# Designing an antibody Fv against an acyl carrier protein

A lone cysteine ends the chain of our target, an acyl carrier protein from Cytophagales. It forms the tip of a binding site made of helices and loops.

Target: MIVTNKAIEKEVIRIISRTKEIKPTRLQAEARLSQDFGFDTLDLVDIILELEKNFGITIPDEVPINTVGDFIDYVASNTMRAAC

Starting Fv: VH: QVQLVESGGGVVQPGRSLRLSCAASGFTSSNDVMHWVRQAPGKGLEWVAVIWPKYGATSYIESVKGRFTISRDNSKNTLYLQMNSLRVEDTAVYYCALVILGVEKQSSNWGQGTLVTVSS VL: DVVMTQSPLSLAVTLGQPASISCRSTQSLVSKYGISYVNWFQQRPGQSPRRLIYKVSILDSGVPDRFSGSESGTDFTLKISRVEAEDVGLYYCMQGGELQPTFGQGTKVEIK

Folding the sequences together gives this model.
């Protein structure tokens, strides 16, 4: 199954941008959620819940999420596999 | 009630083309993905192609790449499979399948299938 | 390519008794996040397939709870706790963890 990372990346960035009111251009894959945006646990839960709702997936607590790219990688991996 | 109805199957010679349709109804828009799965007479299931309309993404099994094109008309909620350069080994019942993703539960539905016979 | 191998290929079961079907993959299907994408499908005689189970053990909507799924390493199992007459048909496992999904060859379940 070939789903372009670009399409999923764009949607993840759009959701984070909408949820936390951050310009999409600041949401580079290497951007660190805590250090670069000051996100706390509640901020991460808000983003996780919106991503789960939008993609129809579950993001378990044990998944290490430290950067914007970590969200993109998890969502891309699980969305491509969950569609079957 | 979700309903999927395939059509467009028939008997064709090798090298010819067919277009299959799958008319979908009875669901509201959500995270949905549509597949083509085929079953040669007396044989098992083989996944053929998928379209994920929300992301504009498609994928195919290797044996049909370059010959088959999956597409969806969102205004008619109809899935298509354009099959070019047909081969005898493409002979099968072709099923349309819908997967609706969800956090708690997914659902899936299948059509009744349409027979494609490729023979000289 | 991931090959899914089912056993047995044919199974005759007495009504009300349990049934078990195995599926083995040629490689690990567990993602780096600990999730396996293995599904089970049923095809009753003369009918279209339907999905019974996704992600190893989660029942699809409307599927009765006498069906269950499990994994151990590269082995995956579908169980029917008490076989009913409507359970006759073909059963397929499928992996969705790699780029191109692949089905097992099928197991025919009959009532003896």
């Amino acid at each position: 199954m070939i789903v372009t990372n670009k399409a999923i990346e764009k949607e993840v960035i759009r959701i984070i941008s909408r949820t936390k009111e951050i310009k999409p251009t600041r949401l580079q894959a290497e951007a660190r959620l805590s250090q670069d945006f000051g996100f706390d646990t509640l901020d991460l839960v808000d983003i996780i819940l919106e991503l789960e709702k939008n993609f129809g997936i579950t993001i378990p607590d044990e998944v290490p999420i430290n950067t914007v790219g970590d969200f993109i990688d998890y969502v891309a991996s699980n969305t491509m596999r969950a569609a079957c | 009630q979700v309903q999927l109805v395939e059509s467009g199957g028939g008997v064709v010679q090798p090298g010819r083309s067919l277009r299959l349709s799958c008319a979908a109804s009875g669901f509201t828009s959500s995270n949905d993905v549509m597949h083509w799965v085929r079953q040669a007479p007396g044989k098992g299931l083989e996944w053929v192609a998928v379209i994920w309309p929300k992301y504009g993404a498609t994928s195919y099994i290797e044996s049909v790449k370059g010959r088959f094109t999956i597409s969806r008309d969102n205004s008619k909620n109809t899935l298509y499979l354009q099959m070019n350069s047909l081969r005898v080994e493409d002979t099968a019942v072709y099923y349309c399948a819908l997967v609706i993703l969800g956090v708690e539960k997914q659902s899936s539905n299948w059509g009744q299938g349409t027979l494609v016979t490729v023979s000289s | 390519d991931v090959v899914m191998t089912q056993s047995p290929l044919s199974l005759a079961v007495t009504l009300g008794q349990p049934a078990s079907i195995s599926c083995r993959s040629t490689q690990s299907l567990v993602s780096k996040y600990g999730i396996s994408y293995v599904n089970w499908f049923q095809q009753r005689p003369g009918q279209s397939p339907r999905r019974l189970i996704y992600k190893v053990s989660i029942l699809d909507s409307g599927v009765p709870d006498r069906f269950s799924g499990s994994e151990s390493g590269t082995d995956f199992t579908l169980k029917i706790s008490r076989v009913e007459a409507e359970d006759v048909g073909l059963y397929y496992c499928m992996q969705g963890g790699e780029l191109q999904p692949t089905f097992g060859q099928g197991t025919k379940v009959e009532i003896k």

Every structure and every verdict on binding here comes from computation, not experiment. Each variant is built on and compared with the reference, the best design so far. Numbering is sequential along each chain; binder residues carry VH or VL, and all others belong to the target.

## 1. VH Asn31Tyr

Does VH Asn31Tyr reduce affinity? Yes, predicted affinity drops sharply. This CDR-H1 asparagine hydrogen-bonds to the Asn54 backbone and rests against Phe55. With tyrosine, no reliable pose emerges, perhaps because a bulky ring cannot reproduce that short polar link.

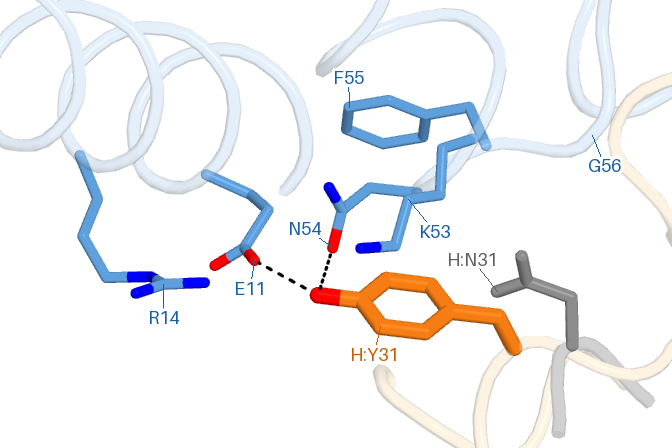
VH Asn31Tyr near Asn54 and Phe55, with the old side chain gray, the new one orange and target residues blue. The close-ups each come from a single predicted structure, whose polar contacts are dashed; the text counts only contacts that most of the models share.

## 2. VH Tyr55Ala/VL Tyr37His/VL Gly97Asn

Does VH Tyr55Ala/VL Tyr37His/VL Gly97Asn cost us anything? Yes, modelled binding weakens. In the reference, VH Tyr55 lies against Glu11 and Phe55, VL Tyr37 hydrogen-bonds to Asn78 and touches Arg81 and Ala82, and the VL Gly97 backbone bonds to Arg81. Losing aromatic surface may hurt, but the variant's pose is uncertain and no single substitution can be blamed.

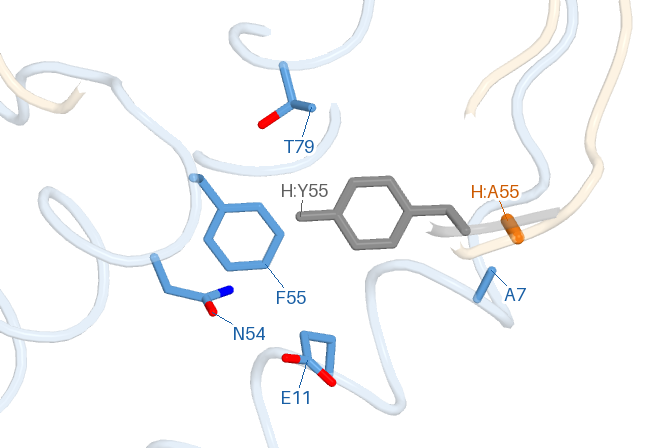
VH Tyr55Ala, laid onto the reference pose, near Glu11 and Phe55.

## 3. VH Asn31Asp

Would VH Asn31Asp make the binder better? Probably not; the prediction is far worse, with no dependable pose. Aspartate matches asparagine's size but is charged and lacks its hydrogen-bond donor, which suggests that the Asn54 backbone needs a donor here.

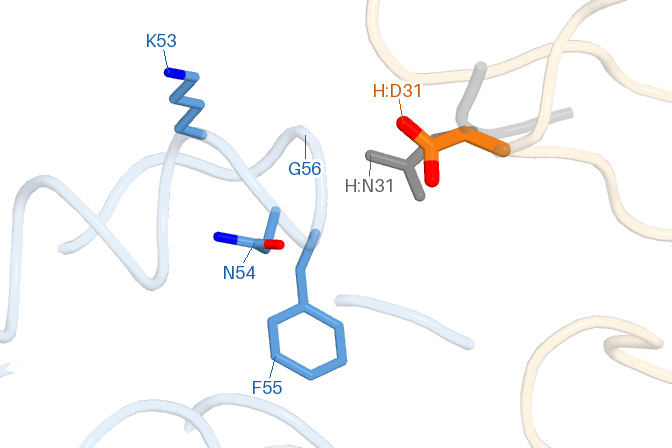
VH Asn31Asp beside Asn54 and Phe55.

## 4. VH Trp52Arg

How does predicted affinity change with VH Trp52Arg? It falls steeply. The CDR-H2 tryptophan covers Thr79 and Met80, whereas the arginine variant cannot be placed with confidence. A flexible, charged side chain is probably a poor substitute for a broad ring against methionine.

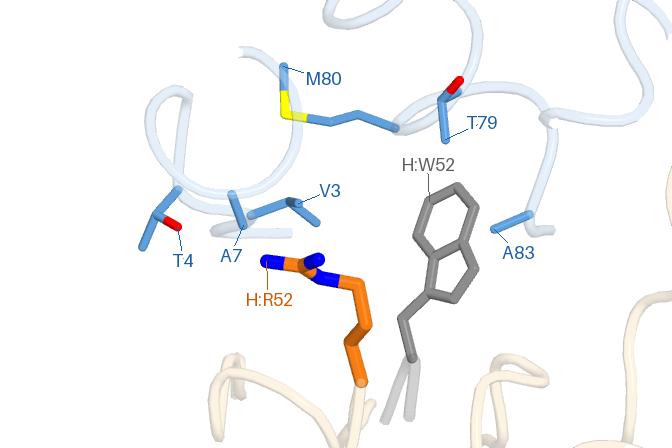
VH Trp52Arg, laid onto the reference pose, near Thr79 and Met80.

## 5. VH Val50Ile

Does VH Val50Ile raise binding? It doesn't; predicted binding is about flat. This CDR-H2 valine has no consistent target contact, and isoleucine only grazes Ala83. The extra carbon seems to add little, and the starting design remains the reference.

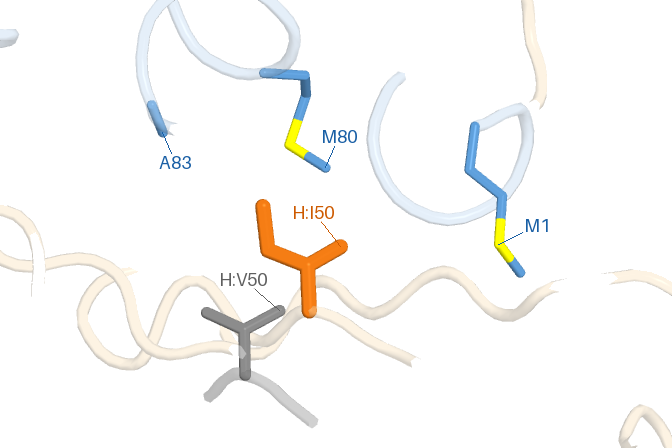
VH Val50Ile near Met80 and Ala83.

## 6. VL Ser31Asp

VL Ser31Asp: keep or toss? Keep; predicted binding improves, making this the reference. The CDR-L1 serine just brushes Arg81, and aspartate brushes both Ser77 and Arg81, while VH Trp52 loses its packing against Thr79. Such light contacts explain little, though attraction between the new negative charge and the arginine is plausible.

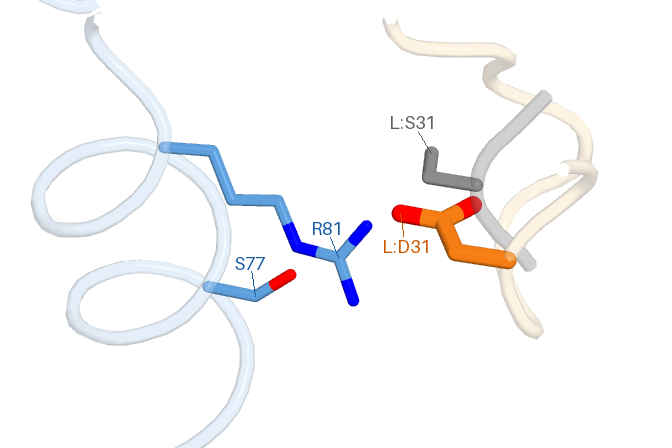
VL Ser31Asp beside Ser77 and Arg81.

## 7. VL Tyr33His

Does VL Tyr33His reduce affinity? Yes, computed affinity decreases greatly. The CDR-L1 tyrosine sits against Val63 and Tyr74 and hydrogen-bonds to the latter's backbone. Histidine keeps both neighbours but loses the bond, and a new contact between VL Lys32 and Asp73 does not compensate. A smaller, more polar ring may suit this hydrophobic patch poorly.

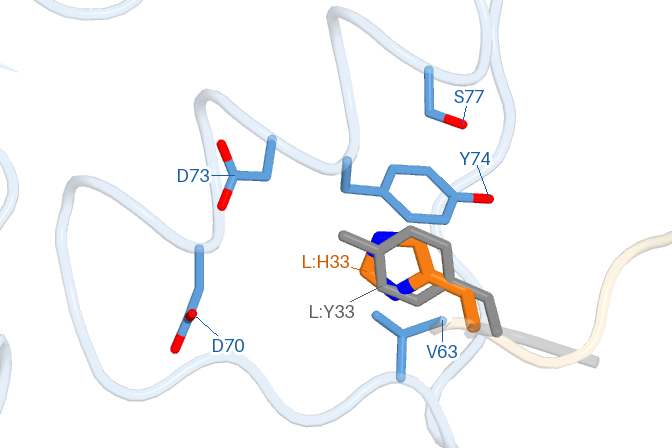
VL Tyr33His near Val63 and Tyr74.

## 8. VH Asn31Phe

Does VH Asn31Phe cost us any binding? Yes, the predicted loss is large. Phenylalanine spreads over Asn54, Phe55 and Gly56 but gives up the hydrogen bond to the Asn54 backbone. Like tyrosine and aspartate, it suggests that this position needs asparagine's compact, neutral amide.

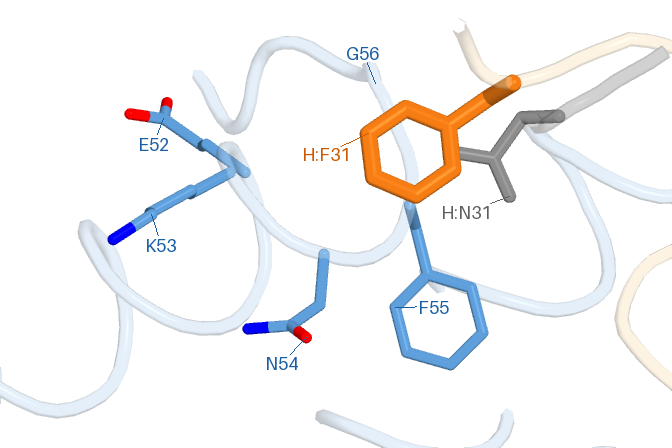
VH Asn31Phe beside Asn54, Phe55 and Gly56.

## 9. VH Tyr55Phe

Would VH Tyr55Phe improve the binder? Probably not; it looks worse in the model. The CDR-H2 ring still meets target Ala7, Ile8 and Phe55, and now Glu11 too, so the contacts do not explain the decline. The hydroxyl may suit a patch with a polar edge.

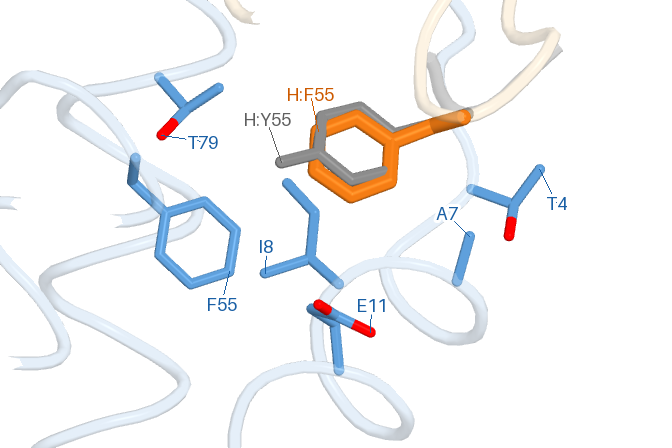
VH Tyr55Phe near target Ala7, Ile8, Glu11 and Phe55.

## 10. VL Ile35Met

What does VL Ile35Met do to predicted affinity? It lowers it. The CDR-L1 isoleucine skims Tyr74 and Asn78, while methionine presses against Tyr74. Elsewhere, VH Trp52 regains Thr79 and VH Tyr55 regains Glu11. Added contacts cannot account for a loss; ordering a more flexible side chain may be the cost.

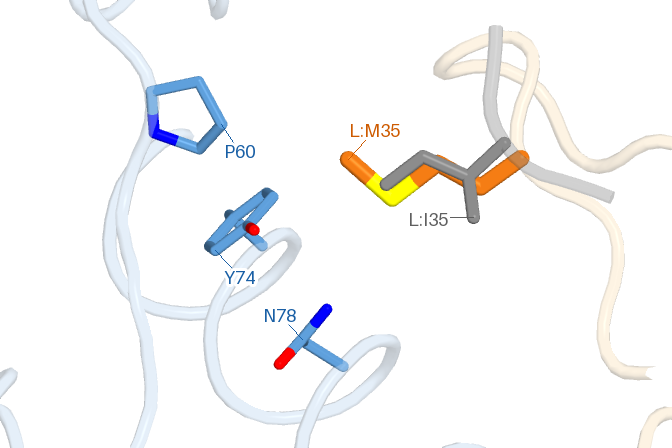
VL Ile35Met near Tyr74 and Asn78.

## 11. VH Gly102Asn

Does VH Gly102Asn raise binding? It doesn't; predicted binding declines. Both residues link the CDR-H3 backbone to that of Gly56. At the target's tail, VH Val33 and VH Val99 gain packing against Ala83, and VH His35 trades packing there for a hydrogen bond. VH Val99 and VH Trp110 lose Cys84, so poorer seating of the terminal cysteine may be responsible.

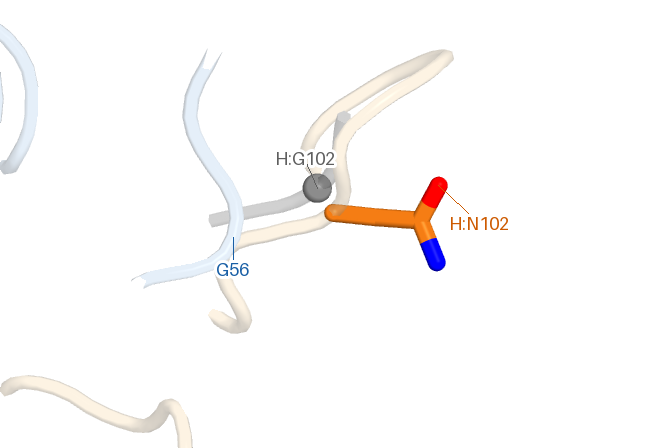
VH Gly102Asn beside Gly56.

## 12. VL Glu98Trp

Do we keep or toss VL Glu98Trp? Toss; modelled binding is much worse. The CDR-L3 glutamate forms a salt bridge with Arg81, and the tryptophan variant finds no trustworthy pose. Lost charge and added bulk could both contribute.

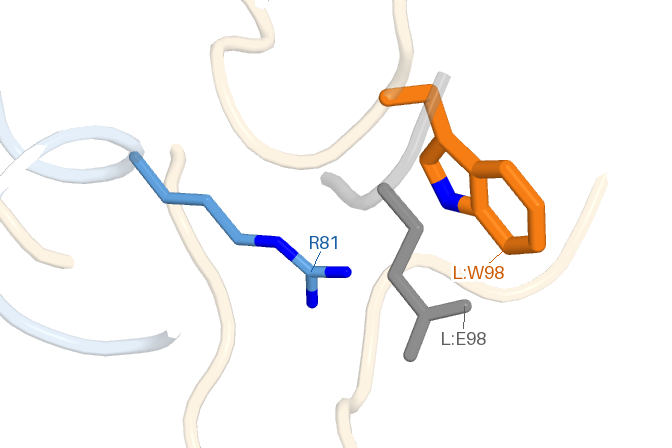
VL Glu98Trp near Arg81.

## 13. VH Lys54Leu

Does VH Lys54Leu reduce affinity? Yes, expected affinity plunges, and the pose becomes uncertain. This CDR-H2 lysine bonds to the Asn54 backbone in the starting design but only grazes that residue in the reference, too little to explain the drop. Its charge or polarity may matter.

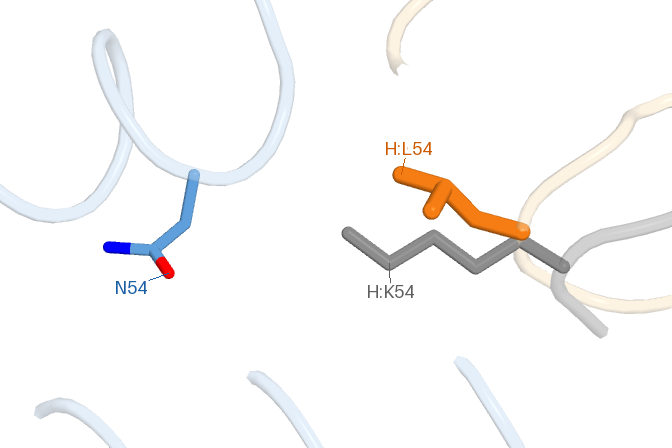
VH Lys54Leu near target Asn54.

## 14. VL Glu98Gln

Does VL Glu98Gln cost us anything? Yes, predicted binding weakens. Glutamine makes a backbone-to-backbone hydrogen bond with Met1, but the Arg81 salt bridge is gone. Since the size hardly changes, charge appears to count, and bulk may explain tryptophan's heavier penalty.

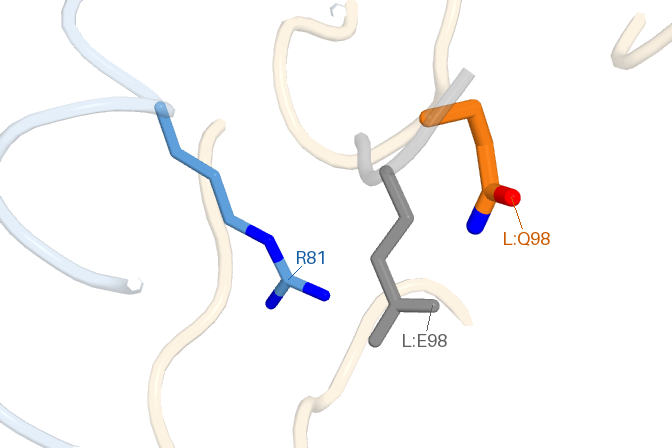
VL Glu98Gln near Arg81.

## 15. VH Gly102Ser/VL Tyr33Phe/VL Gly96Ser

Would VH Gly102Ser/VL Tyr33Phe/VL Gly96Ser make the binder better? Probably, yes: predicted binding improves, and all three enter the reference. VH Ser102 preserves the backbone bond to Gly56. VL Phe33 loses the Tyr74 hydrogen bond but extends its packing from Val63 and Tyr74 to Pro64, Asp70 and Asp73. In CDR-L3, VL Ser96 turns glancing contacts into a bond to the Arg81 backbone and packing against Ala83.

Elsewhere, VL Lys32 gains a salt bridge with Asp70, VH Trp110 bonds to the Cys84 backbone, and Ala83 gains packing from VL Asn39 while losing it from VH His35. No substitution can claim the credit alone, but the result hints that histidine's problem at VL position 33 goes beyond the missing bond.

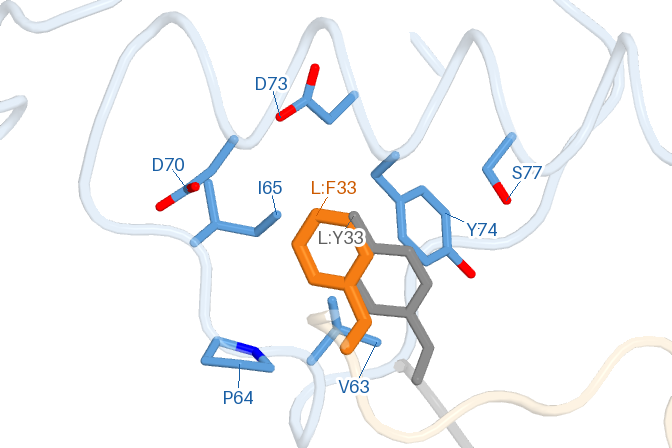
VL Tyr33Phe among Val63, Pro64, Asp70, Asp73 and Tyr74.

## 16. VL Tyr37Phe

How does predicted affinity respond to VL Tyr37Phe? It rises, and this variant becomes the reference. The CDR-L1 tyrosine hydrogen-bonds to Ser77 and Asn78 and leans on Ser77 and Arg81. Phenylalanine gives up the bonds and nestles against all three. Burying a hydroxyl means stripping away water, a cost those bonds may not repay.

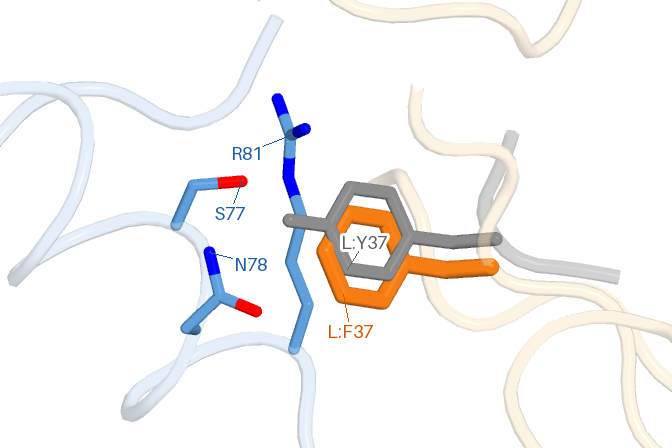
VL Tyr37Phe beside Ser77, Asn78 and Arg81.

## 17. VH Val33His/VH His35Trp/VH Val103Tyr

Does VH Val33His/VH His35Trp/VH Val103Tyr raise binding? It doesn't; predicted binding falls sharply, with no convincing pose. In the reference, VH Val33 skims Thr79, VH His35 bonds to the Ala82 backbone and touches Cys84, and VH Val103 meets Glu52 while its backbone bonds to Thr58. Every substitution adds bulk, so crowding is plausible, but their effects cannot be separated.

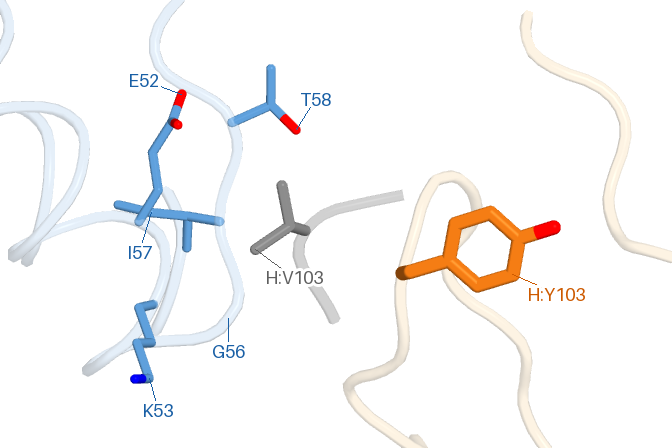
VH Val103Tyr, laid onto the reference pose, near Glu52 and Thr58.

## What this target wants from a binder

The best design is variant 16, predicted to bind far better than the start. It carries VH Gly102Ser and VL Ser31Asp/Tyr33Phe/Tyr37Phe/Gly96Ser.

Final Fv: VH: QVQLVESGGGVVQPGRSLRLSCAASGFTSSNDVMHWVRQAPGKGLEWVAVIWPKYGATSYIESVKGRFTISRDNSKNTLYLQMNSLRVEDTAVYYCALVILSVEKQSSNWGQGTLVTVSS VL: DVVMTQSPLSLAVTLGQPASISCRSTQSLVDKFGISFVNWFQQRPGQSPRRLIYKVSILDSGVPDRFSGSESGTDFTLKISRVEAEDVGLYYCMQSGELQPTFGQGTKVEIK

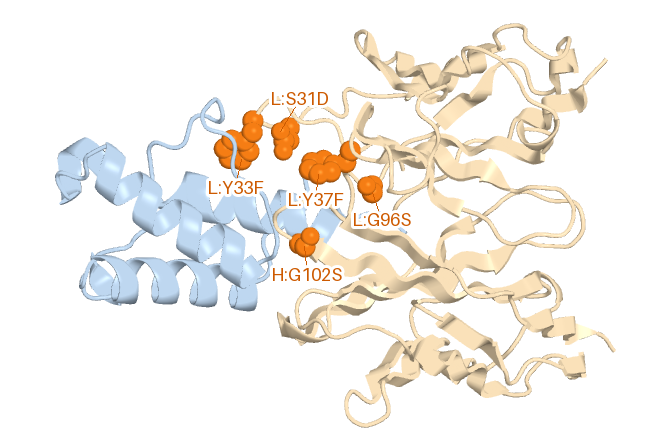
The final complex, with the target pale blue, the binder pale orange and side chains that differ from the start as orange spheres.

The predictions favor a largely hydrophobic pocket for Cys84, lined by VH His35, VH Val37, VH Ala97, VH Val99, VH Trp110 and VL Phe41. Around Arg81, they favor acids and hydrogen-bond partners. In the final model, VL Asp31 forms a salt bridge with it, while VL Ser96 and the VL Gly97 backbone supply hydrogen bonds. Glutamate is preferred at VL position 98, although its earlier salt bridge is not among the final contacts.

The models also favor aromatic cover: VL Phe33 over Val63 and Tyr74, VL Phe37 over Ser77 and Asn78, VH Trp52 over Met80, and VH Tyr55, hydroxyl included, over Ala7, Ile8 and Phe55. Along the stretch from Asn54 to Thr58, they favor hydrogen bonds from VH Asn31, VH Lys54 and the CDR-H3 backbone.

They argue against rings or aspartate at VH position 31, arginine at VH position 52, leucine at VH position 54, asparagine at VH position 102, histidine at VL position 33, methionine at VL position 35, and enlarging VH positions 33, 35 and 103 together. Extra contact alone does not ensure better predicted binding; the side chain's size, charge and polarity must suit the surface it meets.